# Shaping a minibinder against the methyltransferase RsmD

The target is RsmD, a 16S rRNA guanine methyltransferase from Nitrospirota, shown here as what may be a single domain. Its site consists of an exposed strand, a loop and the helices on either side.

Target sequence: MGKVKIIAGALKGKTLKATVTKSLRPTSAKVRESLFNIIREITHGCRFLDLYAGTGAVGLEALSRGAKRVVFVDRSAKAIEAIVSIPAFKISGSCAAFVGVAKSVLKKLENINETFNCIYIDPPYYSDEIENIMPVIASTKVLTAGCHVILEHPAKKQLPHAIGNLITKKQYKYGDISLTVYEFLQD

Starting binder, 63 residues: MKFKPKGVELFKFNGKRYLAMRAYDENNKFLAAQVFEVPLDESEEKAKEKGKKLADEFFKGDE

All structures and changes in binding here are computed, and none is confirmed by experiment. Each mutant is compared with the parent, the best design up to that point.

## The binder's helix and the flanks of the site

What is the verdict on alanine in place of the binder's Glu49, a helix residue with no steady target contact: tighter, looser or the same?

Prediction: About the same, so the parent stays. Alanine makes no contact either, and the charge seems dispensable.

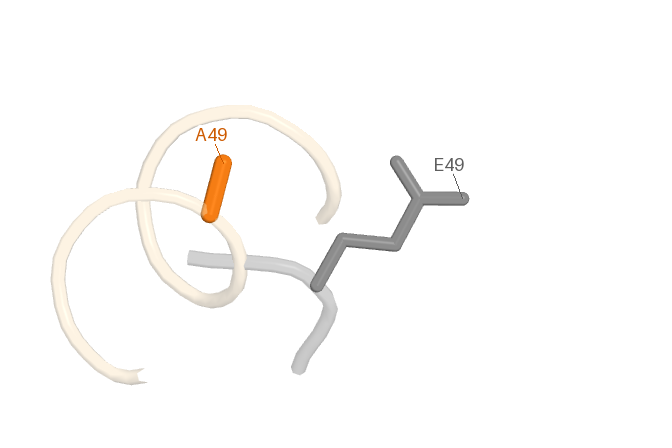
Alanine in place of Glu49, with no target residue near enough to draw; close-ups show old side chains in gray, new ones in orange and target residues in blue. Each close-up shows one of several predicted models, with close polar atoms joined by dashes; some don't hold up in repeat predictions, and the text doesn't count them.

The binder's Phe30 lies against the target's Ile80, Glu81, Val84 and Val99. What would you anticipate from tyrosine in its place?

Prediction: A decline, and the substitution is dropped. The mutant cannot be placed reliably on the target. This largely hydrophobic patch may offer no partner for the added hydroxyl.

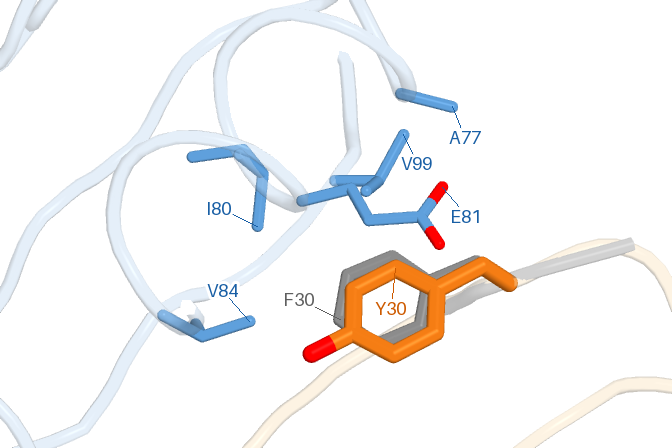
Tyrosine in place of Phe30, with the target's Ile80, Glu81, Val84 and Val99.

Does tyrosine in place of the binder's Phe58, which meets the target's Phe98, Lys108, Leu109 and Ile112, reduce affinity?

Prediction: No, affinity seems to increase, and this mutant becomes the parent. The ring keeps those neighbors except Leu109. No new hydrogen bond explains the gain, though a spot beside a lysine may be exposed enough to suit a hydroxyl.

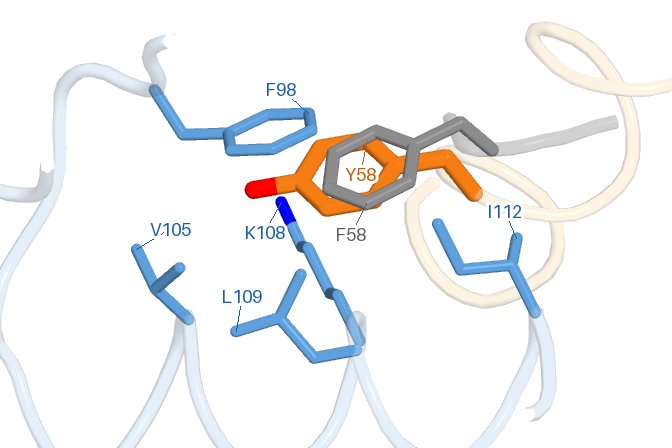
Tyrosine in place of Phe58, with the target's Phe98, Val105, Lys108, Leu109 and Ile112.

Next door, the binder's Phe59 only grazes the target's Lys108. Does tyrosine in its place make the binder less effective?

Prediction: Yes, less effective, so phenylalanine stays. Tyrosine brushes Phe98 as well as Lys108, and these faint contacts do not explain the decline.

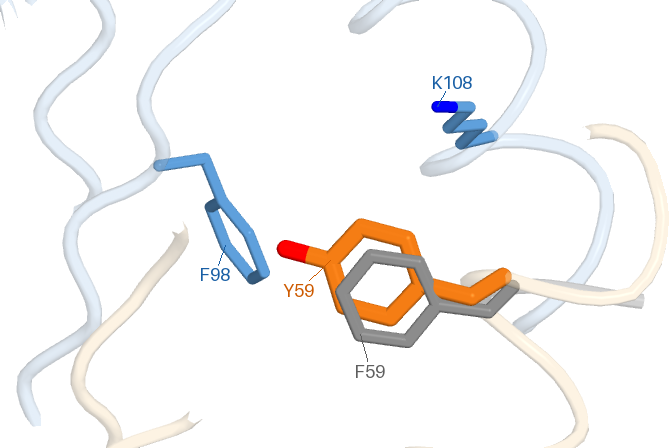
Tyrosine in place of Phe59, with the target's Phe98 and Lys108.

The binder's Arg22 lightly touches the target's Val84 and Ser85. With methionine in its place, is binding kept, gained or lost?

Prediction: A large loss is likely, and arginine stays. The model finds no convincing arrangement for the pair. Arginine's charge or its support of the binder's sheet may matter more than its light contacts suggest.

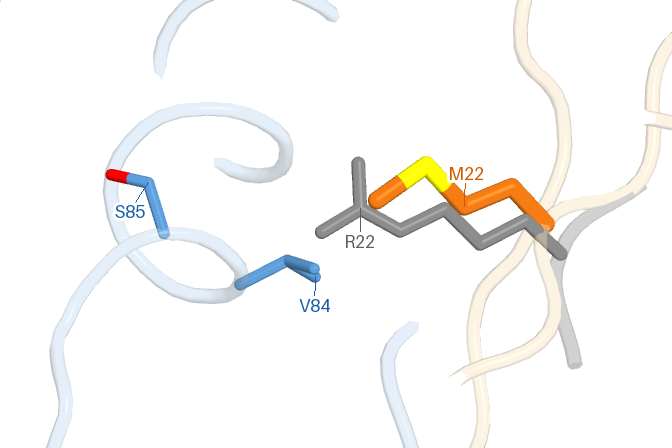
Methionine in place of Arg22, with the target's Val84 and Ser85.

## The strands facing the target's loop

Suppose the binder takes tyrosine in place of Phe11 and histidine in place of Phe13, which rest on the target's Lys90 and Ile91 respectively. Is that an upgrade?

Prediction: Yes, an upgrade, and both are carried forward. Each ring keeps its neighbor, and Tyr11 adds a hydrogen bond to the backbone of Lys90. Polar rings plausibly suit exposed backbone, but neither substitution is tested alone.

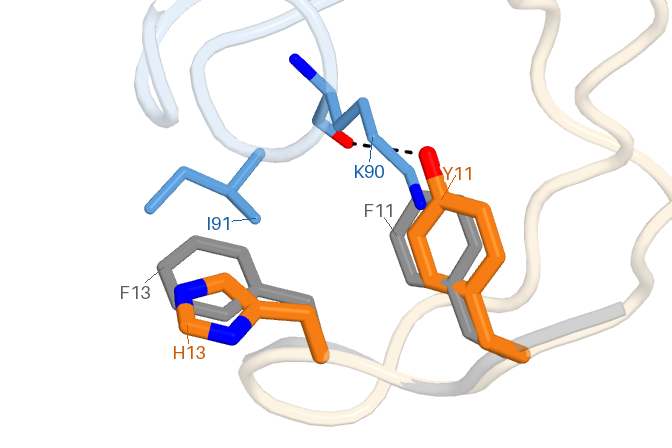
Tyrosine in place of Phe11 and histidine in place of Phe13, with the target's Lys90 and Ile91.

Is binding tighter, looser or the same with serine in place of the binder's Ala20, which just reaches the target's Lys90?

Prediction: Much the same, and alanine stays. Serine makes the same marginal contact, and its hydroxyl finds no partner on the target.

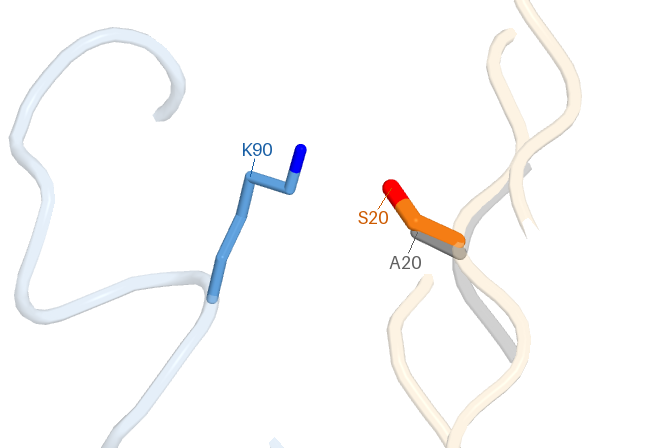
Serine in place of Ala20, with the target's Lys90.

What would you expect from tryptophan in place of the binder's Tyr18, which in this parent skims the target's Gly93?

Prediction: An improvement, giving a new parent. Tryptophan settles onto Gly93. Glycine leaves its backbone uncovered, and the broader ring probably covers that surface better.

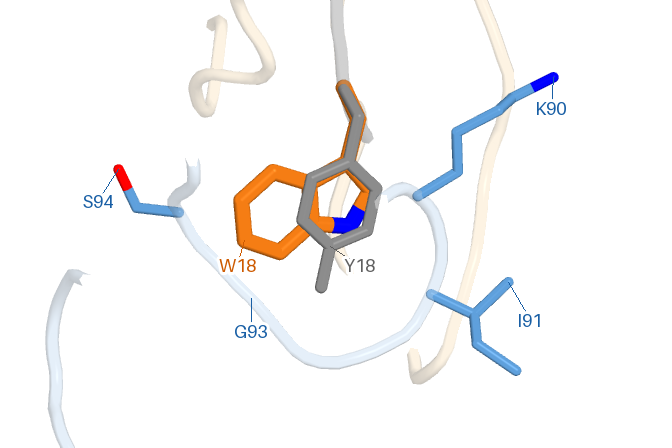
Tryptophan in place of Tyr18, with the target's Lys90, Ile91, Gly93 and Ser94.

## The pairing strand

The binder's Ala33 sits against the target's Val84 and Phe89 and forms a backbone hydrogen bond with Ala97. Does histidine in its place reduce affinity?

Prediction: Yes, affinity seems to fall sharply, so alanine stays. Histidine keeps those contacts, but the binder's Gln34 loses the target's Arg69 and Ala96, and its Val35 loses Lys90. The ring probably crowds the strand out of position.

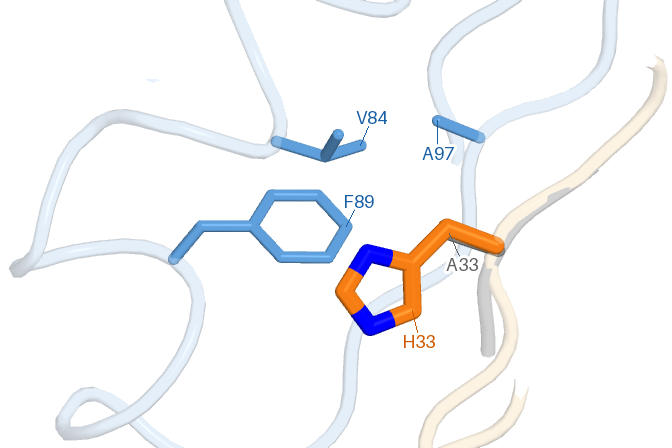
Histidine in place of Ala33, with the target's Val84, Phe89 and Ala97.

Does phenylalanine in place of the same Ala33, beside the target's Val84 and Phe89, make the binder less effective?

Prediction: Yes, far less effective, and it is discarded. The local contacts survive, but the binder's Phe30 loses Val84. Since polar and nonpolar rings both fare badly, size is the likely problem.

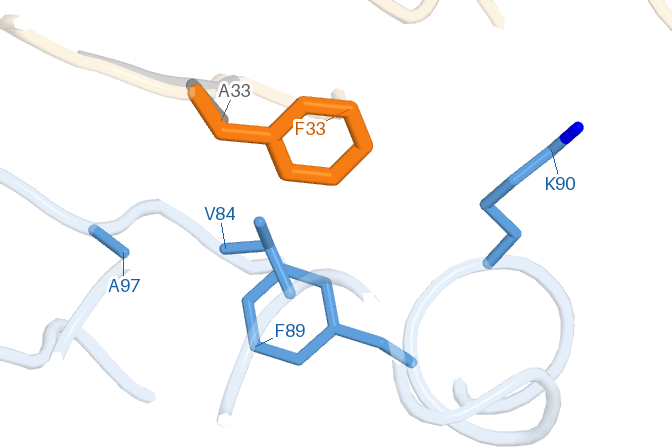
Phenylalanine in place of Ala33, with the target's Val84, Phe89, Lys90 and Ala97.

The binder's Gln34 hydrogen-bonds to the target's Arg69 and touches Ala96 and Phe98, while its Met21 has no steady target contact. Do leucine in place of Gln34 and valine in place of Met21 keep, gain or lose binding?

Prediction: They are likely to lose a great deal, and the parent stands. Leu34 retains only Phe98 and Val21 makes no contact, although the binder's Arg22 gains a hydrogen bond to the target's Val84 backbone. This mutant alone cannot show which substitution is responsible.

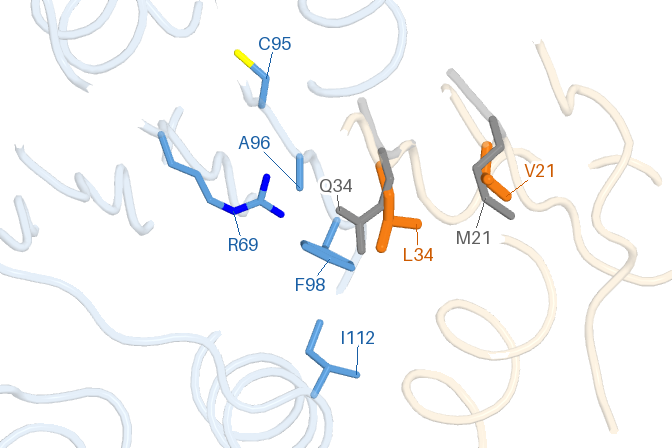
Leucine in place of Gln34 and valine in place of Met21, with the target's Arg69, Ala96 and Phe98.

Suppose leucine in place of Gln34 comes instead with leucine in place of Ala55, a binder helix residue without steady target contact. Is that an upgrade?

Prediction: Yes, and both enter the parent. Leu34 again touches only Phe98, while Leu55 stays off the target and may fill out the binder's core. The Arg69 bond thus looks dispensable. Val21 becomes the suspect in the previous mutant, unless Leu55 is compensating for a cost of Leu34.

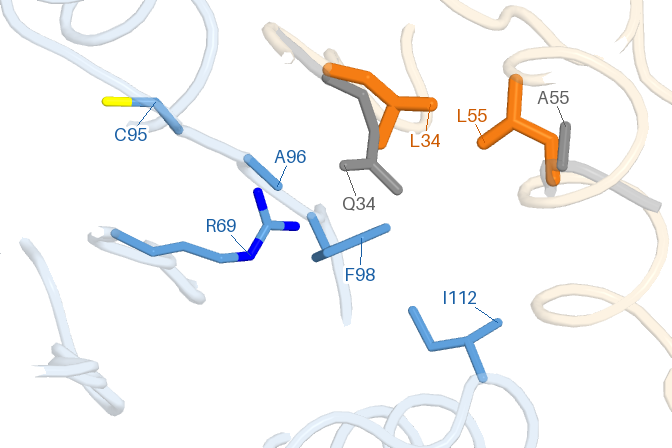
Leucine in place of both Gln34 and Ala55, with the target's Arg69, Ala96 and Phe98.

## The helix face and the binder's loops

What is the verdict on aspartate in place of Glu63, the binder's terminal residue, which has no lasting contact with the target?

Prediction: About the same, so glutamate stays. Aspartate keeps the charge and likewise makes no contact.

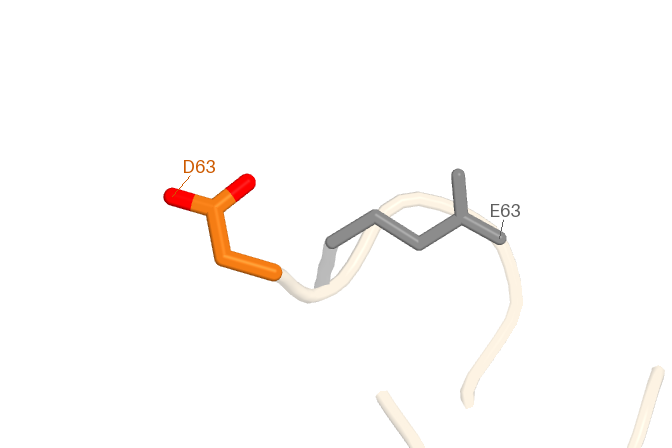
Aspartate in place of Glu63, with no target residue near enough to draw.

The binder's Leu54 leans on the target's Ile112, while its Asn27 has no steady partner there. What would you anticipate from tyrosine in place of Leu54 with lysine in place of Asn27?

Prediction: Essentially no change, and neither is kept. Lys27 makes no contact. Tyr54 holds Ile112, adds Phe98 and hydrogen-bonds to the target's Arg69 and Glu114, but the binder's Leu34 loses Phe98. The gains and the loss may cancel.

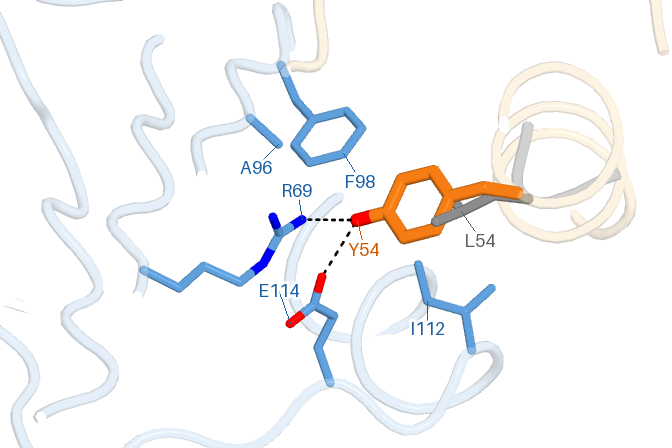
Tyrosine in place of Leu54, with the target's Arg69, Phe98, Ile112 and Glu114.

Does affinity drop when tyrosine in place of Leu54 is paired with threonine in place of Ser43, a binder loop residue off the interface?

Prediction: No, affinity seems steady, and the parent remains. Thr43 stays clear of the target, and Tyr54 makes the same contacts as before. Leu34 again loses Phe98, and the binder's Val35 loses its hydrogen bond to the target's Ser94, suggesting another even trade.

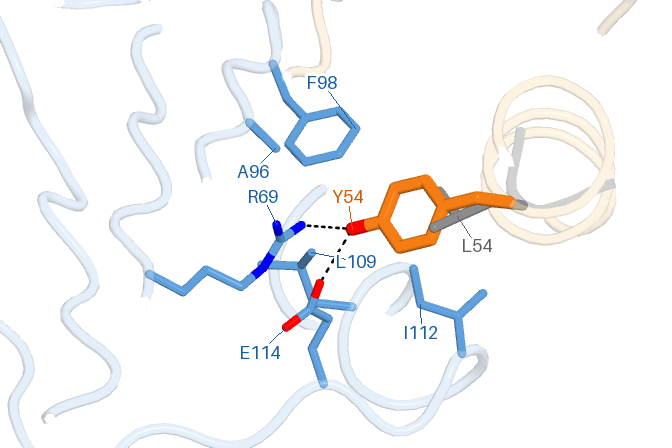
Tyrosine in place of Leu54, with the target's Arg69, Phe98, Leu109, Ile112 and Glu114.

The binder's Tyr58 now meets the target's Phe98, Val105, Lys108 and Ile112, and its Arg22 grazes Val84 and Ser85. Do leucine in place of Tyr58 and valine in place of Arg22 make it less effective?

Prediction: Yes, much less effective, and both are dropped. Leu58 misses Val105 and Val22 has no steady target contact, though the binder's Phe59 moves against Lys108. The earlier methionine result casts suspicion on losing Arg22, but the smaller residue at 58 may contribute too.

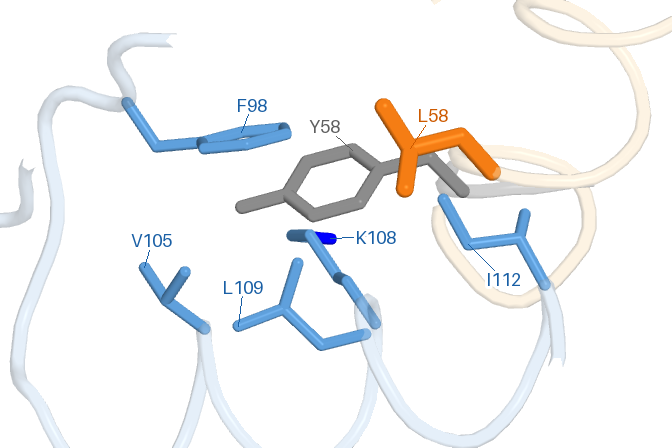
Leucine in place of Tyr58, with the target's Phe98, Val105, Lys108 and Ile112.

## The whole interface

The best design carries Tyr11, His13, Trp18, Leu34, Leu55 and Tyr58. It is predicted to bind far better than the starting design, with a confidently modelled interface.

Final sequence: MKFKPKGVELYKHNGKRWLAMRAYDENNKFLAALVFEVPLDESEEKAKEKGKKLLDEYFKGDE

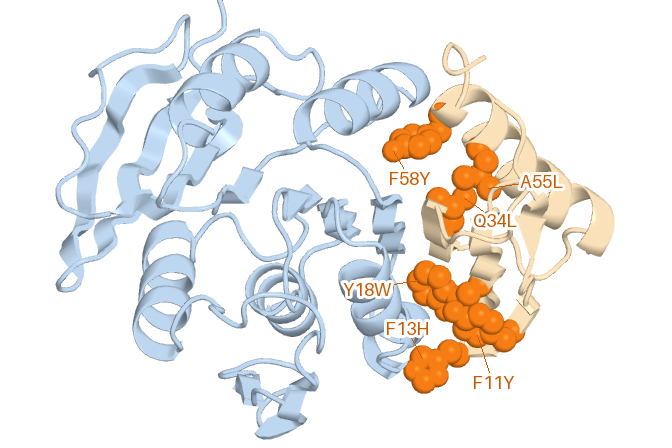
The final complex, with the target in pale blue, the binder in pale orange and the side chains that differ from the start as orange spheres.

The predictions favor a binder strand whose Leu31, Ala33 and Val35 pair backbone to backbone with the target's Val99, Ala97 and Cys95, with a small side chain at 33. On one side, the binder's Phe30 covers the hydrophobic patch around the target's Val84. On the other, its Leu34, Leu54 and Tyr58 cover the target's Phe98 and Ile112.

Near the target's loop, they favor polar rings at binder positions 11 and 13, which in the final model hydrogen-bond to the backbones of Lys90 and Ile91, and a broad ring at 18 over Gly93 and Ser94. The binder's Glu9 and Asp62 form salt bridges with the target's Lys90 and Lys108, though neither is varied.

They also favor keeping the binder's Arg22 and probably Met21, while avoiding rings at 33 and tyrosine at 30 or 59. Extra hydrogen bonds from position 54, gained as neighboring contacts are lost, bring no predicted benefit.